# Side-chain swaps in a nanobody modelled against a YdhK family protein

The target is a YdhK family protein from Bacilli, possibly a single domain of it: INEIEGNRKEYKKGDKVTLNADHMAGMKNSPATIVEIQKGPAYMVNYQPTNGGKQVTNHKWVAEDEIEKR

The starting binder is a nanobody, with residues numbered sequentially rather than by an antibody scheme: QVQLQESGGGLVQAGGSLRLSCAASGQTSSIIYVGWFRQAPGKEREFVALINWKKGKPYYADSVQGRFTISRDNAETTVYLQMNSLKPEDTAVYYCAAMAVGDSDGNQPSEYWGQGTQVTVSS

Folding the sequences together gives this model.
Amino acid sequence: INEIEGNRKEYKKGDKVTLNADHMAGMKNSPATIVEIQKGPAYMVNYQPTNGGKQVTNHKWVAEDEIEKR
Amino acid sequence: QVQLQESGGGLVQAGGSLRLSCAASGQTSSIIYVGWFRQAPGKEREFVALINWKKGKPYYADSVQGRFTISRDNAETTVYLQMNSLKPEDTAVYYCAAMAVGDSDGNQPSEYWGQGTQVTVSS
């Protein structure tokens, strides 16, 4: 069996991604970097808000379907 | 500020089931995610399951997919983890955690953790 199917996307520490999540102001569409992986579909990220805010570091959590690789 | 209280842990035989509860109180309208994490002795805390508070979408670690179900009671601010087909490797302290906005500076979300509840699965 595989792994649960299907091709679970696998992001690694340091990967550059774009966030689709809107947890905080300016987060959606922001460029981000994967900082930590919680052995599953949850990630910690650093991101630069699209609204000009200061970089956010160590944001917990974004889900696998809230990010896409750049 | 959000307070979290876990319950439902205990000793169970392999193949059995337990249901954990996480009761949230305080400024619960600010919660974005609630999840369960676990830590076995000598290991790092690991992700188990997460639920989007408003949308109800669940997410699971590969090791529990198909066996565990996270859910939220819409009438109460309680999140459940139904654990079926338990295995000895599921033995750990299970922590409820929430990510919320509005309680901290600027663009930093606040995370809140319960005290943990022990789950022990005997073979």

All structures and binding changes described here are computed predictions, not experimental observations.

## 1. M99Q + V101K + N107Y

These swaps fall in the binder's CDR3 loop. The starting nanobody cannot be placed reliably on the target, so the old residues have no known partners. The swaps are predicted to be tolerated, with no gain. The placement stays uncertain, offering no contacts to interpret, and the starting sequence remains the working design.

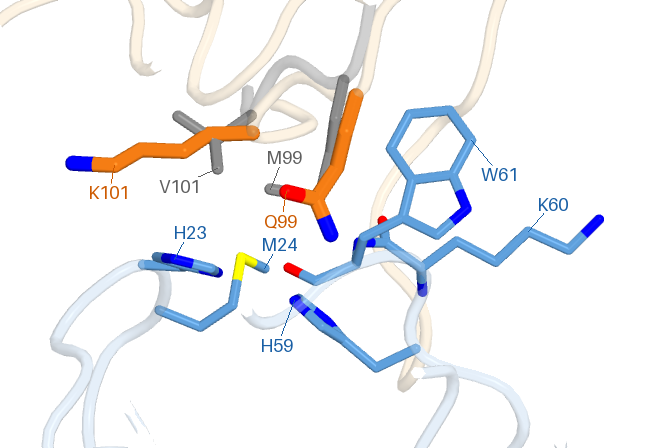
M99Q and V101K near target H23, M24, H59, K60 and W61, with old side chains gray, new ones orange and target residues blue. Throughout, dashed lines are the polar contacts of just the one model drawn; the text follows the consensus of the predictions, so the two can differ.

## 2. Y33T

Y33, in the binder's CDR1, likewise has no established partner. Replacing it with threonine is predicted to be advantageous, and this becomes the working design. The nanobody now takes a defined position, with T33 against target H23. A short side chain probably fits beside the histidine where the bulky tyrosine ring does not.

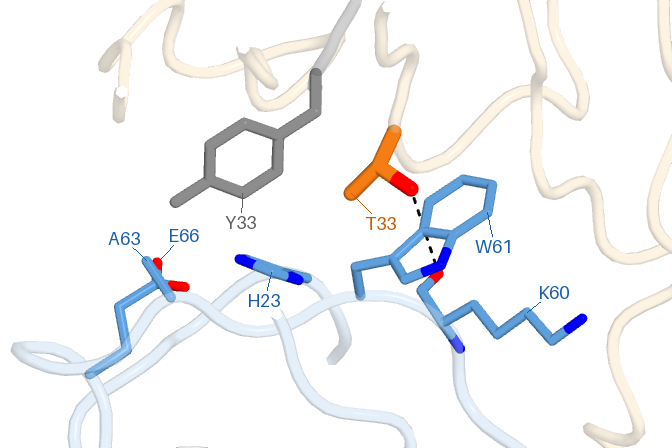
Y33T with target H23, K60, W61, A63 and E66.

## 3. G56N

G56 sits in CDR2 and has no lasting contact with the target. The calculation is indifferent to asparagine here, and the swap is not kept. N56 also finds no partner, which may explain the neutral result. Nearby, binder N52 gains a hydrogen bond to target H23 without evident benefit.

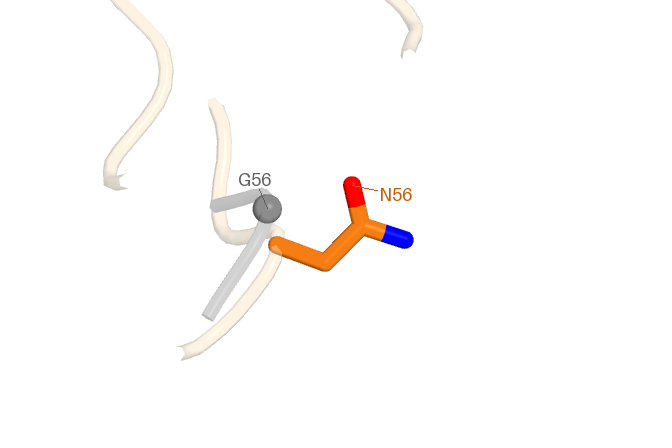
G56N, with no target residue close enough to be drawn.

## 4. N52Q + Y59F

In CDR2, N52 grazes target H23, while Y59 lies against target A63, D65 and E66 and hydrogen-bonds to E66. The pair is predicted to be tolerated, leaving the working design unchanged. The longer Q52 rests on H23 and hydrogen-bonds to it and to E66. F59 keeps the ring's contacts but lacks the bonding hydroxyl. These changes may offset one another, or both may matter little.

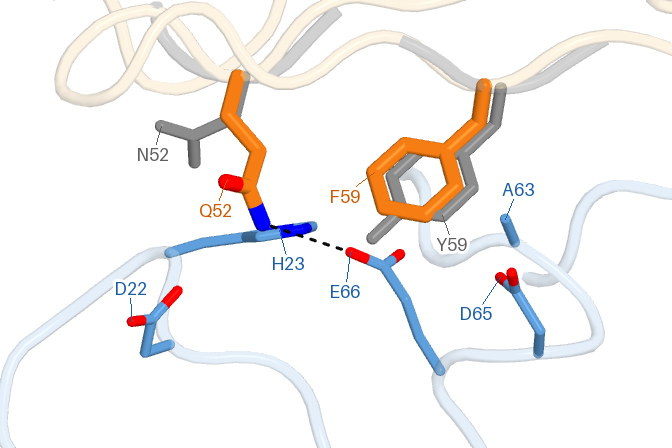
N52Q and Y59F with target D22, H23, A63, D65 and E66.

## 5. Y59F + G106K

The hydroxyl linking binder Y59 to target E66 is removed again, this time alongside a swap at G106, a CDR3 residue with no regular partner. Predicted binding is about the same, and neither swap is retained.

F59 still covers target A63, D65 and E66, suggesting that the hydroxyl is dispensable, while K106 engages nothing. Binder N107 gains contact with target K54 and a backbone hydrogen bond with T57. In exchange, binder M99 leaves target W61, and binder Q108 loses its bond to the target's Q55 backbone.

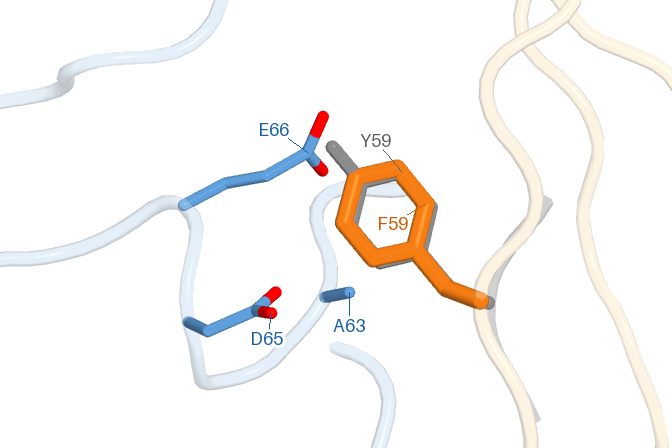
Y59F with target A63, D65 and E66.

## 6. Y59L + N107I

Aliphatic side chains replace binder Y59, which covers target A63, D65 and E66, and binder N107, which touches target V56. This design is predicted to bind more weakly and is dropped. Its position on the target becomes uncertain. Leucine, with neither a flat ring nor a polar group, may suit the acidic patch poorly, but N107I could equally be responsible.

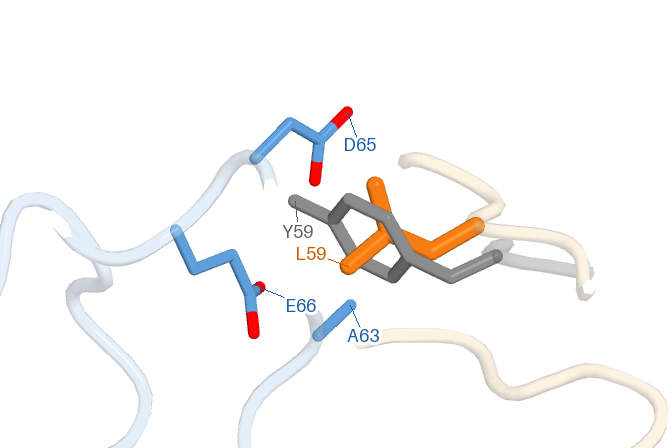
Y59L with target A63, D65 and E66.

## 7. N52S + W53F

Both swaps shrink CDR2 side chains: N52 only brushes target H23, and W53 has no persistent contact. The design is predicted to bind much more tightly and becomes the working design.

S52 lightly touches target D22 and H23, and F53 remains unengaged. Binder E46 loses a salt bridge with target K39, binder A97 leaves W61, and binder Q108 loses its bond to the Q55 backbone. These contacts do not explain the gain. A less bulky loop may settle more easily, although neither swap can be credited alone.

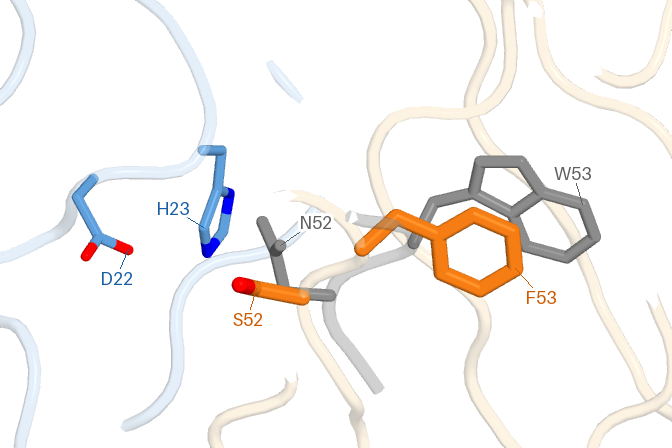
N52S and W53F with target D22 and H23.

## 8. M99F + P109S + E111W

In CDR3, M99 rests against target K60, P109 lies on target H59, and E111 forms a salt bridge with K60. The combination is strongly disfavored by the calculation and is discarded. No dependable arrangement of the complex remains. Adding large rings, removing a charge pair and freeing a proline-constrained backbone could each disturb the fit.

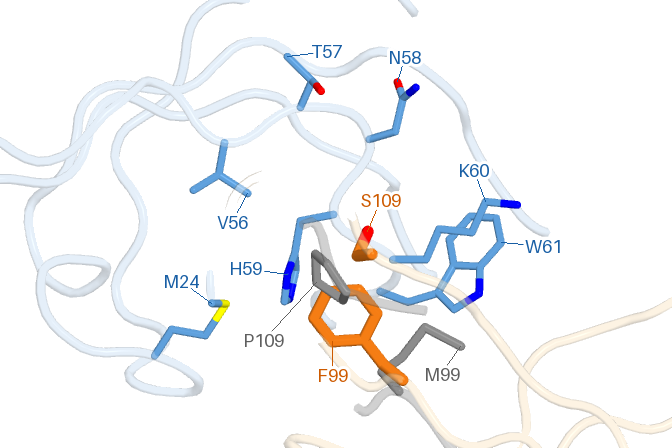
M99F and P109S with target M24 and the stretch from V56 to W61.

## 9. I32F + L50I + K54P

I32 in CDR1 contacts target M24. In CDR2, L50 skims target H23, W61, A63 and E66, and the binder's K54 skims target D22. The swaps are predicted to be severely damaging and are not adopted.

F32 spreads across target H23, M24 and H59, I50 meets W61, and P54 has no partner. Binder A97 regains W61, but binder T33, R45 and N107 lose target H23, Q38 and M24, respectively. The new ring may displace T33 from the histidine, though the other swaps could also distort the fit.

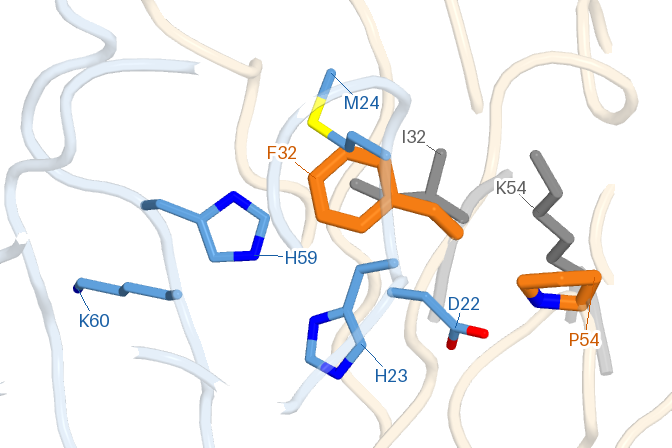
I32F and K54P with target D22, H23, M24, H59 and K60.

## 10. G56N + E111I

This design pairs a swap at the unengaged binder G56 with removal of the E111 salt bridge to target K60. It is expected to hurt binding and is set aside. N56 stays free, and I111 touches K60 without pairing with its charge. Binder N107 trades contact with target M24 for a backbone hydrogen bond with T57. Since G56N was neutral earlier, E111I is the likelier cause.

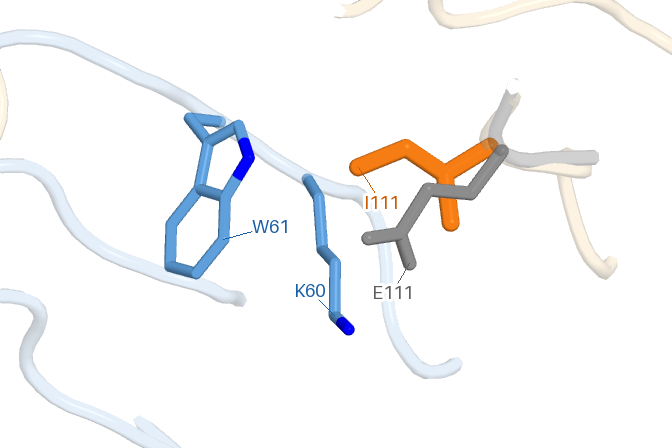
E111I with target K60 and W61.

## 11. E111I

Here the binder glutamate that pairs with target K60 is replaced on its own. The swap is predicted to be damaging, so the working design stands. I111 lies against target K60 and W61, binder M99 gains target H59, and binder N107 again leaves M24. In this version of the loop, the added nonpolar contact apparently fails to repay the lost salt bridge.

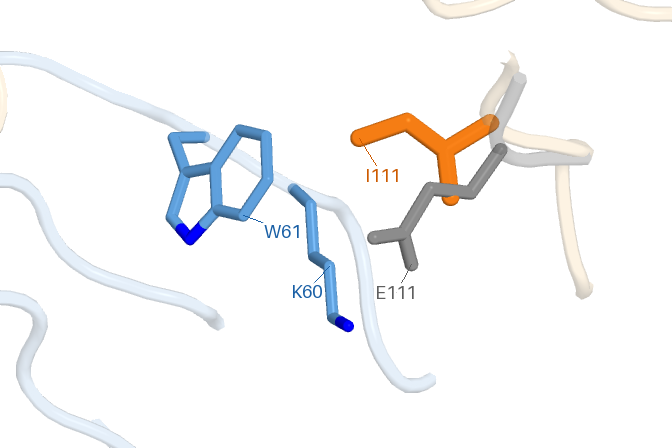
E111I beside target K60 and W61.

## 12. S29L + Q108G + E111I

E111I, which removes the salt bridge to target K60, now accompanies swaps at S29, an unengaged CDR1 residue, and Q108 in CDR3. Q108 touches target V56 and hydrogen-bonds to the T57 backbone. The calculation favors this combination, and all its swaps enter the working design.

G108 and the nearby binder G106 now form backbone-to-backbone hydrogen bonds with target T57, and the G106 backbone bonds further to that threonine. I111 touches K60 and L29 contacts nothing, while binder M99 and N107 lose target K60 and M24, respectively. Glycine plausibly lets CDR3 lie closer to the target's main chain. Because E111I alone was disfavored, the gain appears to need one or both companions, with Q108G the better fit to the contacts.

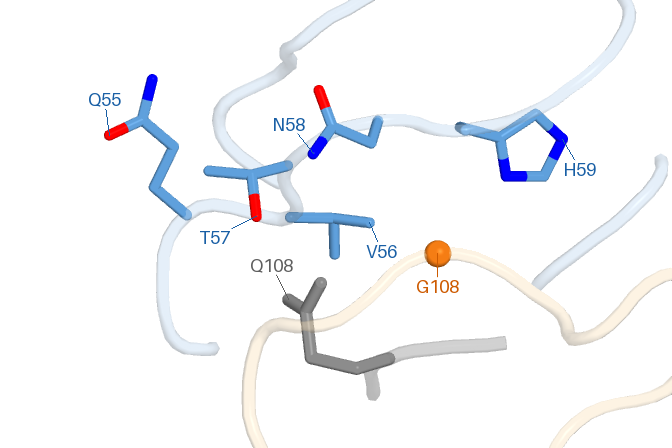
Q108G with target Q55, V56, T57, N58 and H59.

## 13. G106V

This swap puts a branched side chain on binder G106, whose backbone hydrogen-bonds to target T57. The design is predicted to bind far more weakly and is rejected. V106 makes no stable contact, and binder V101 loses target M24. Valine probably obstructs the close approach or the backbone shape that glycine allows. Lysine was tolerated here in design 5, but this position had not yet engaged T57.

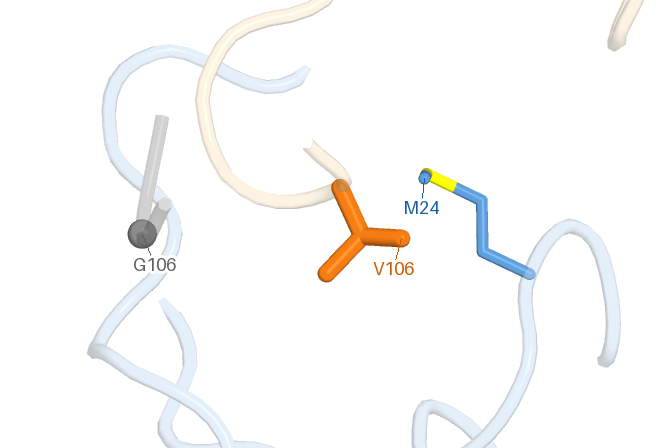
G106V with target M24, the old binder laid onto the new pose.

## 14. T33Y + F53W + G106P

The original aromatics return at binder T33, which touches target H23, and at the unengaged F53. Proline replaces G106, a partner of target T57. The set is expected to hurt greatly and is not kept. The nanobody no longer has a well-defined placement. Tyrosine may crowd H23, and proline lacks the backbone NH needed to donate a hydrogen bond, but the effects cannot be separated.

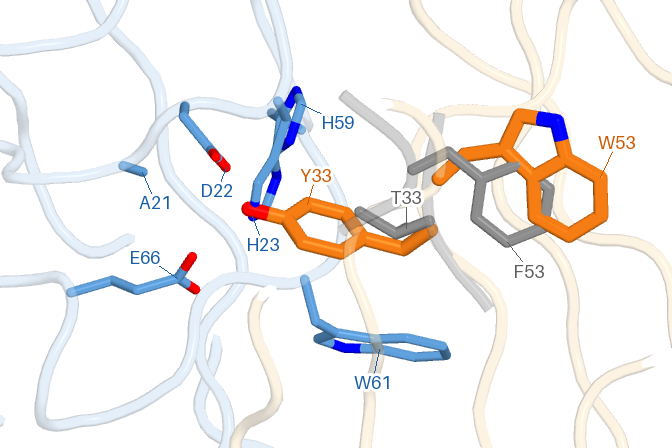
T33Y and F53W with target A21, D22, H23, H59, W61 and E66, the variant laid onto the earlier design's pose.

## 15. I32T + L50I

Binder I32 lies against target M24, and binder L50 makes glancing contact with target H23, W61, A63 and E66. The calculation strongly disfavors the pair, which is abandoned. The complex can no longer be modelled with confidence. Threonine offers the methionine less nonpolar surface, but L50I also appeared in design 9, so branching near the backbone at position 50 is another suspect.

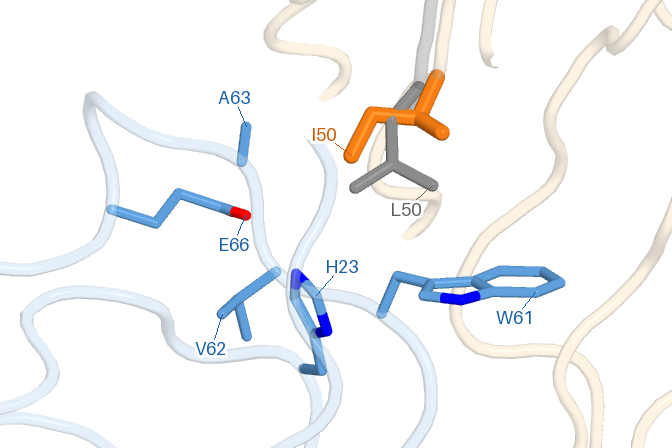
L50I with target H23, W61, V62, A63 and E66.

## 16. M99Y + V101W

Aromatic rings replace CDR3 residues M99, now against target W61, and V101, against target M24. Weaker binding is predicted, and the working design is retained.

Y99 shifts to target H59 and K60, W101 keeps M24, and binder I32 gains H23. However, binder G106 loses its hydrogen bonds to target T57, and framework residue F47 leaves target G40. The added bulk may push CDR3 away from its backbone pairing.

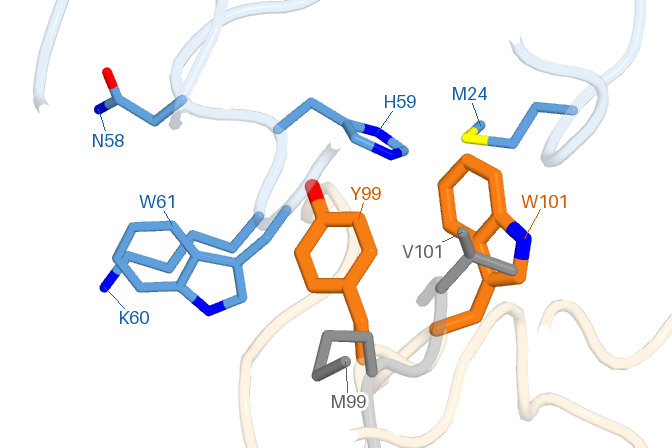
M99Y and V101W with target M24, N58, H59, K60 and W61.

## 17. S52N + P109A

In the working design, binder S52 hydrogen-bonds to target D22 and binder P109 rests on target H59. Swapping both is predicted to be highly damaging, and neither change is carried forward. No reliable binding geometry emerges. Asparagine may fit less well than serine beside D22, and alanine gives up the proline ring. Either could account for the decline.

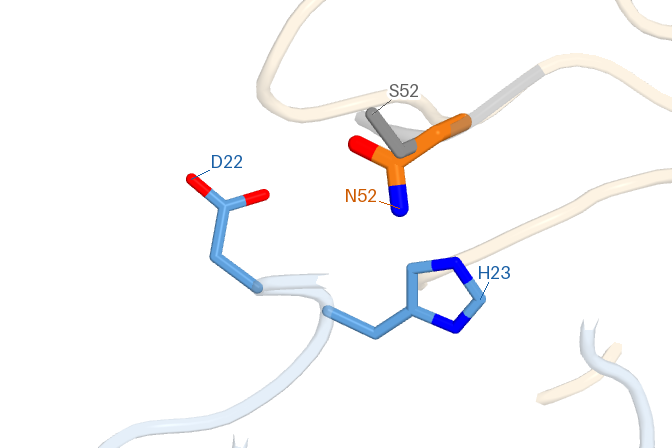
S52N with target D22 and H23.

## 18. P109T

The CDR3 proline lying on target H59 is now changed alone. Much weaker binding is predicted, so proline stays. T109 keeps the H59 contact and adds a hydrogen bond to the target's K60 backbone, yet binder V101 loses target M24. Proline's value therefore probably lies in shaping the loop, consistent with the designs containing serine or alanine here.

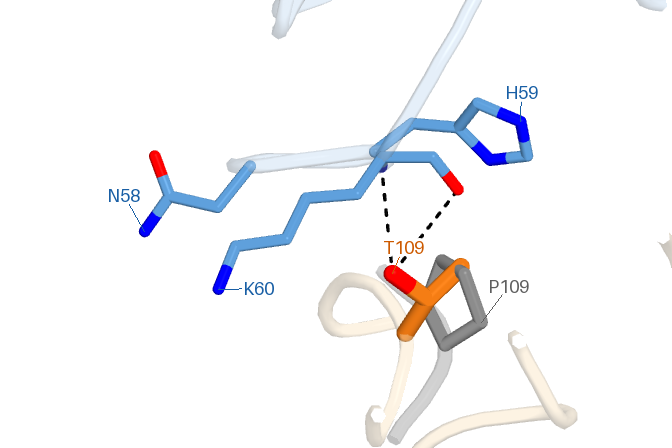
P109T with target N58, H59 and K60.

## 19. Y59N + D105K + N107S

Binder Y59 covers target A63, D65 and E66. In CDR3, D105 touches target K54, and N107 brushes target V56 and T57. The swaps are predicted to be tolerated but bring no improvement, and they are not kept.

N59 retains A63 and E66 and hydrogen-bonds to the latter, perhaps compensating for the missing ring. K105 only grazes the like-charged K54, and S107 remains peripheral. Binder D62 comes near the similarly acidic target E64, and binder F47 leaves G40, with no evident net cost.

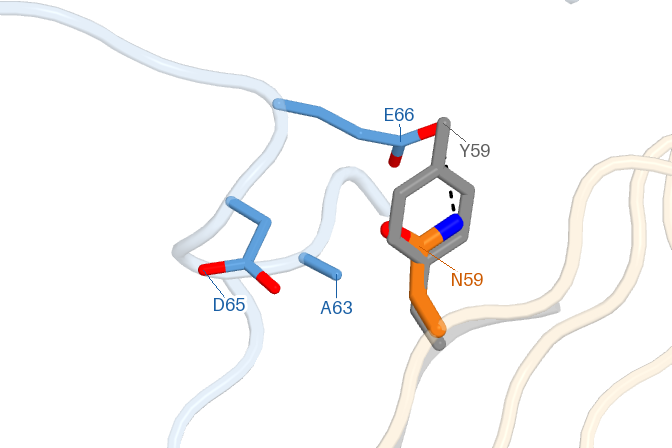
Y59N with target A63, D65 and E66.

## The resulting nanobody

Design 12 is the best overall, carrying S29L + Y33T + N52S + W53F + Q108G + E111I. It is predicted to bind far more tightly than the starting nanobody, through a confidently modelled interface.

Its sequence is: QVQLQESGGGLVQAGGSLRLSCAASGQTLSIITVGWFRQAPGKEREFVALISFKKGKPYYADSVQGRFTISRDNAETTVYLQMNSLKPEDTAVYYCAAMAVGDSDGNGPSIYWGQGTQVTVSS

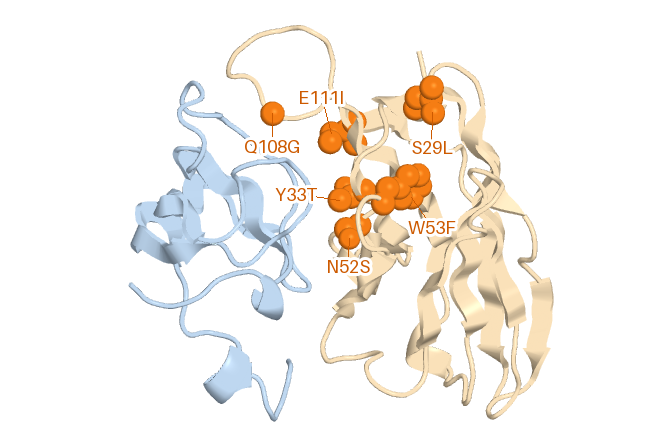
The whole final complex, with the target pale blue, the binder pale orange and side chains that differ from the start as orange spheres.

## What the predictions favor at this site

Around target D22, H23 and M24, the predictions favor compact binder side chains. T33 meets H23, S52 hydrogen-bonds to D22 with binder K54 and K55 alongside, and the nonpolar I32 and V101 meet M24. Of these, only T33 has its benefit shown in isolation.

Along target T57 to W61, they favor a CDR3 able to approach closely. Glycines at binder positions 106 and 108 pair with the T57 backbone, P109 rests on H59, and M99 meets W61. I111 touches K60, but is favored over glutamate only together with S29L + Q108G.

The binder's framework completes the interface. F37 and W113 contact target W61, while F37, E44 to F47 and A61 line the target's Q38 to A42 segment. These residues were never varied, so their requirements are untested. Binder position 59, facing target A63, D65 and E66, is more permissive: designs with an aromatic ring or a polar asparagine are tolerated.

The clearest things to avoid are tyrosine at binder position 33, replacing P109, and adding a branched side chain at 106 once it pairs with T57. Paired aromatics at 99 and 101 are also disfavored, as are the combinations that alter I32 and L50. Throughout, extra hydrogen bonds or contacts do not ensure tighter predicted binding, and the shape of the loops appears to matter at least as much.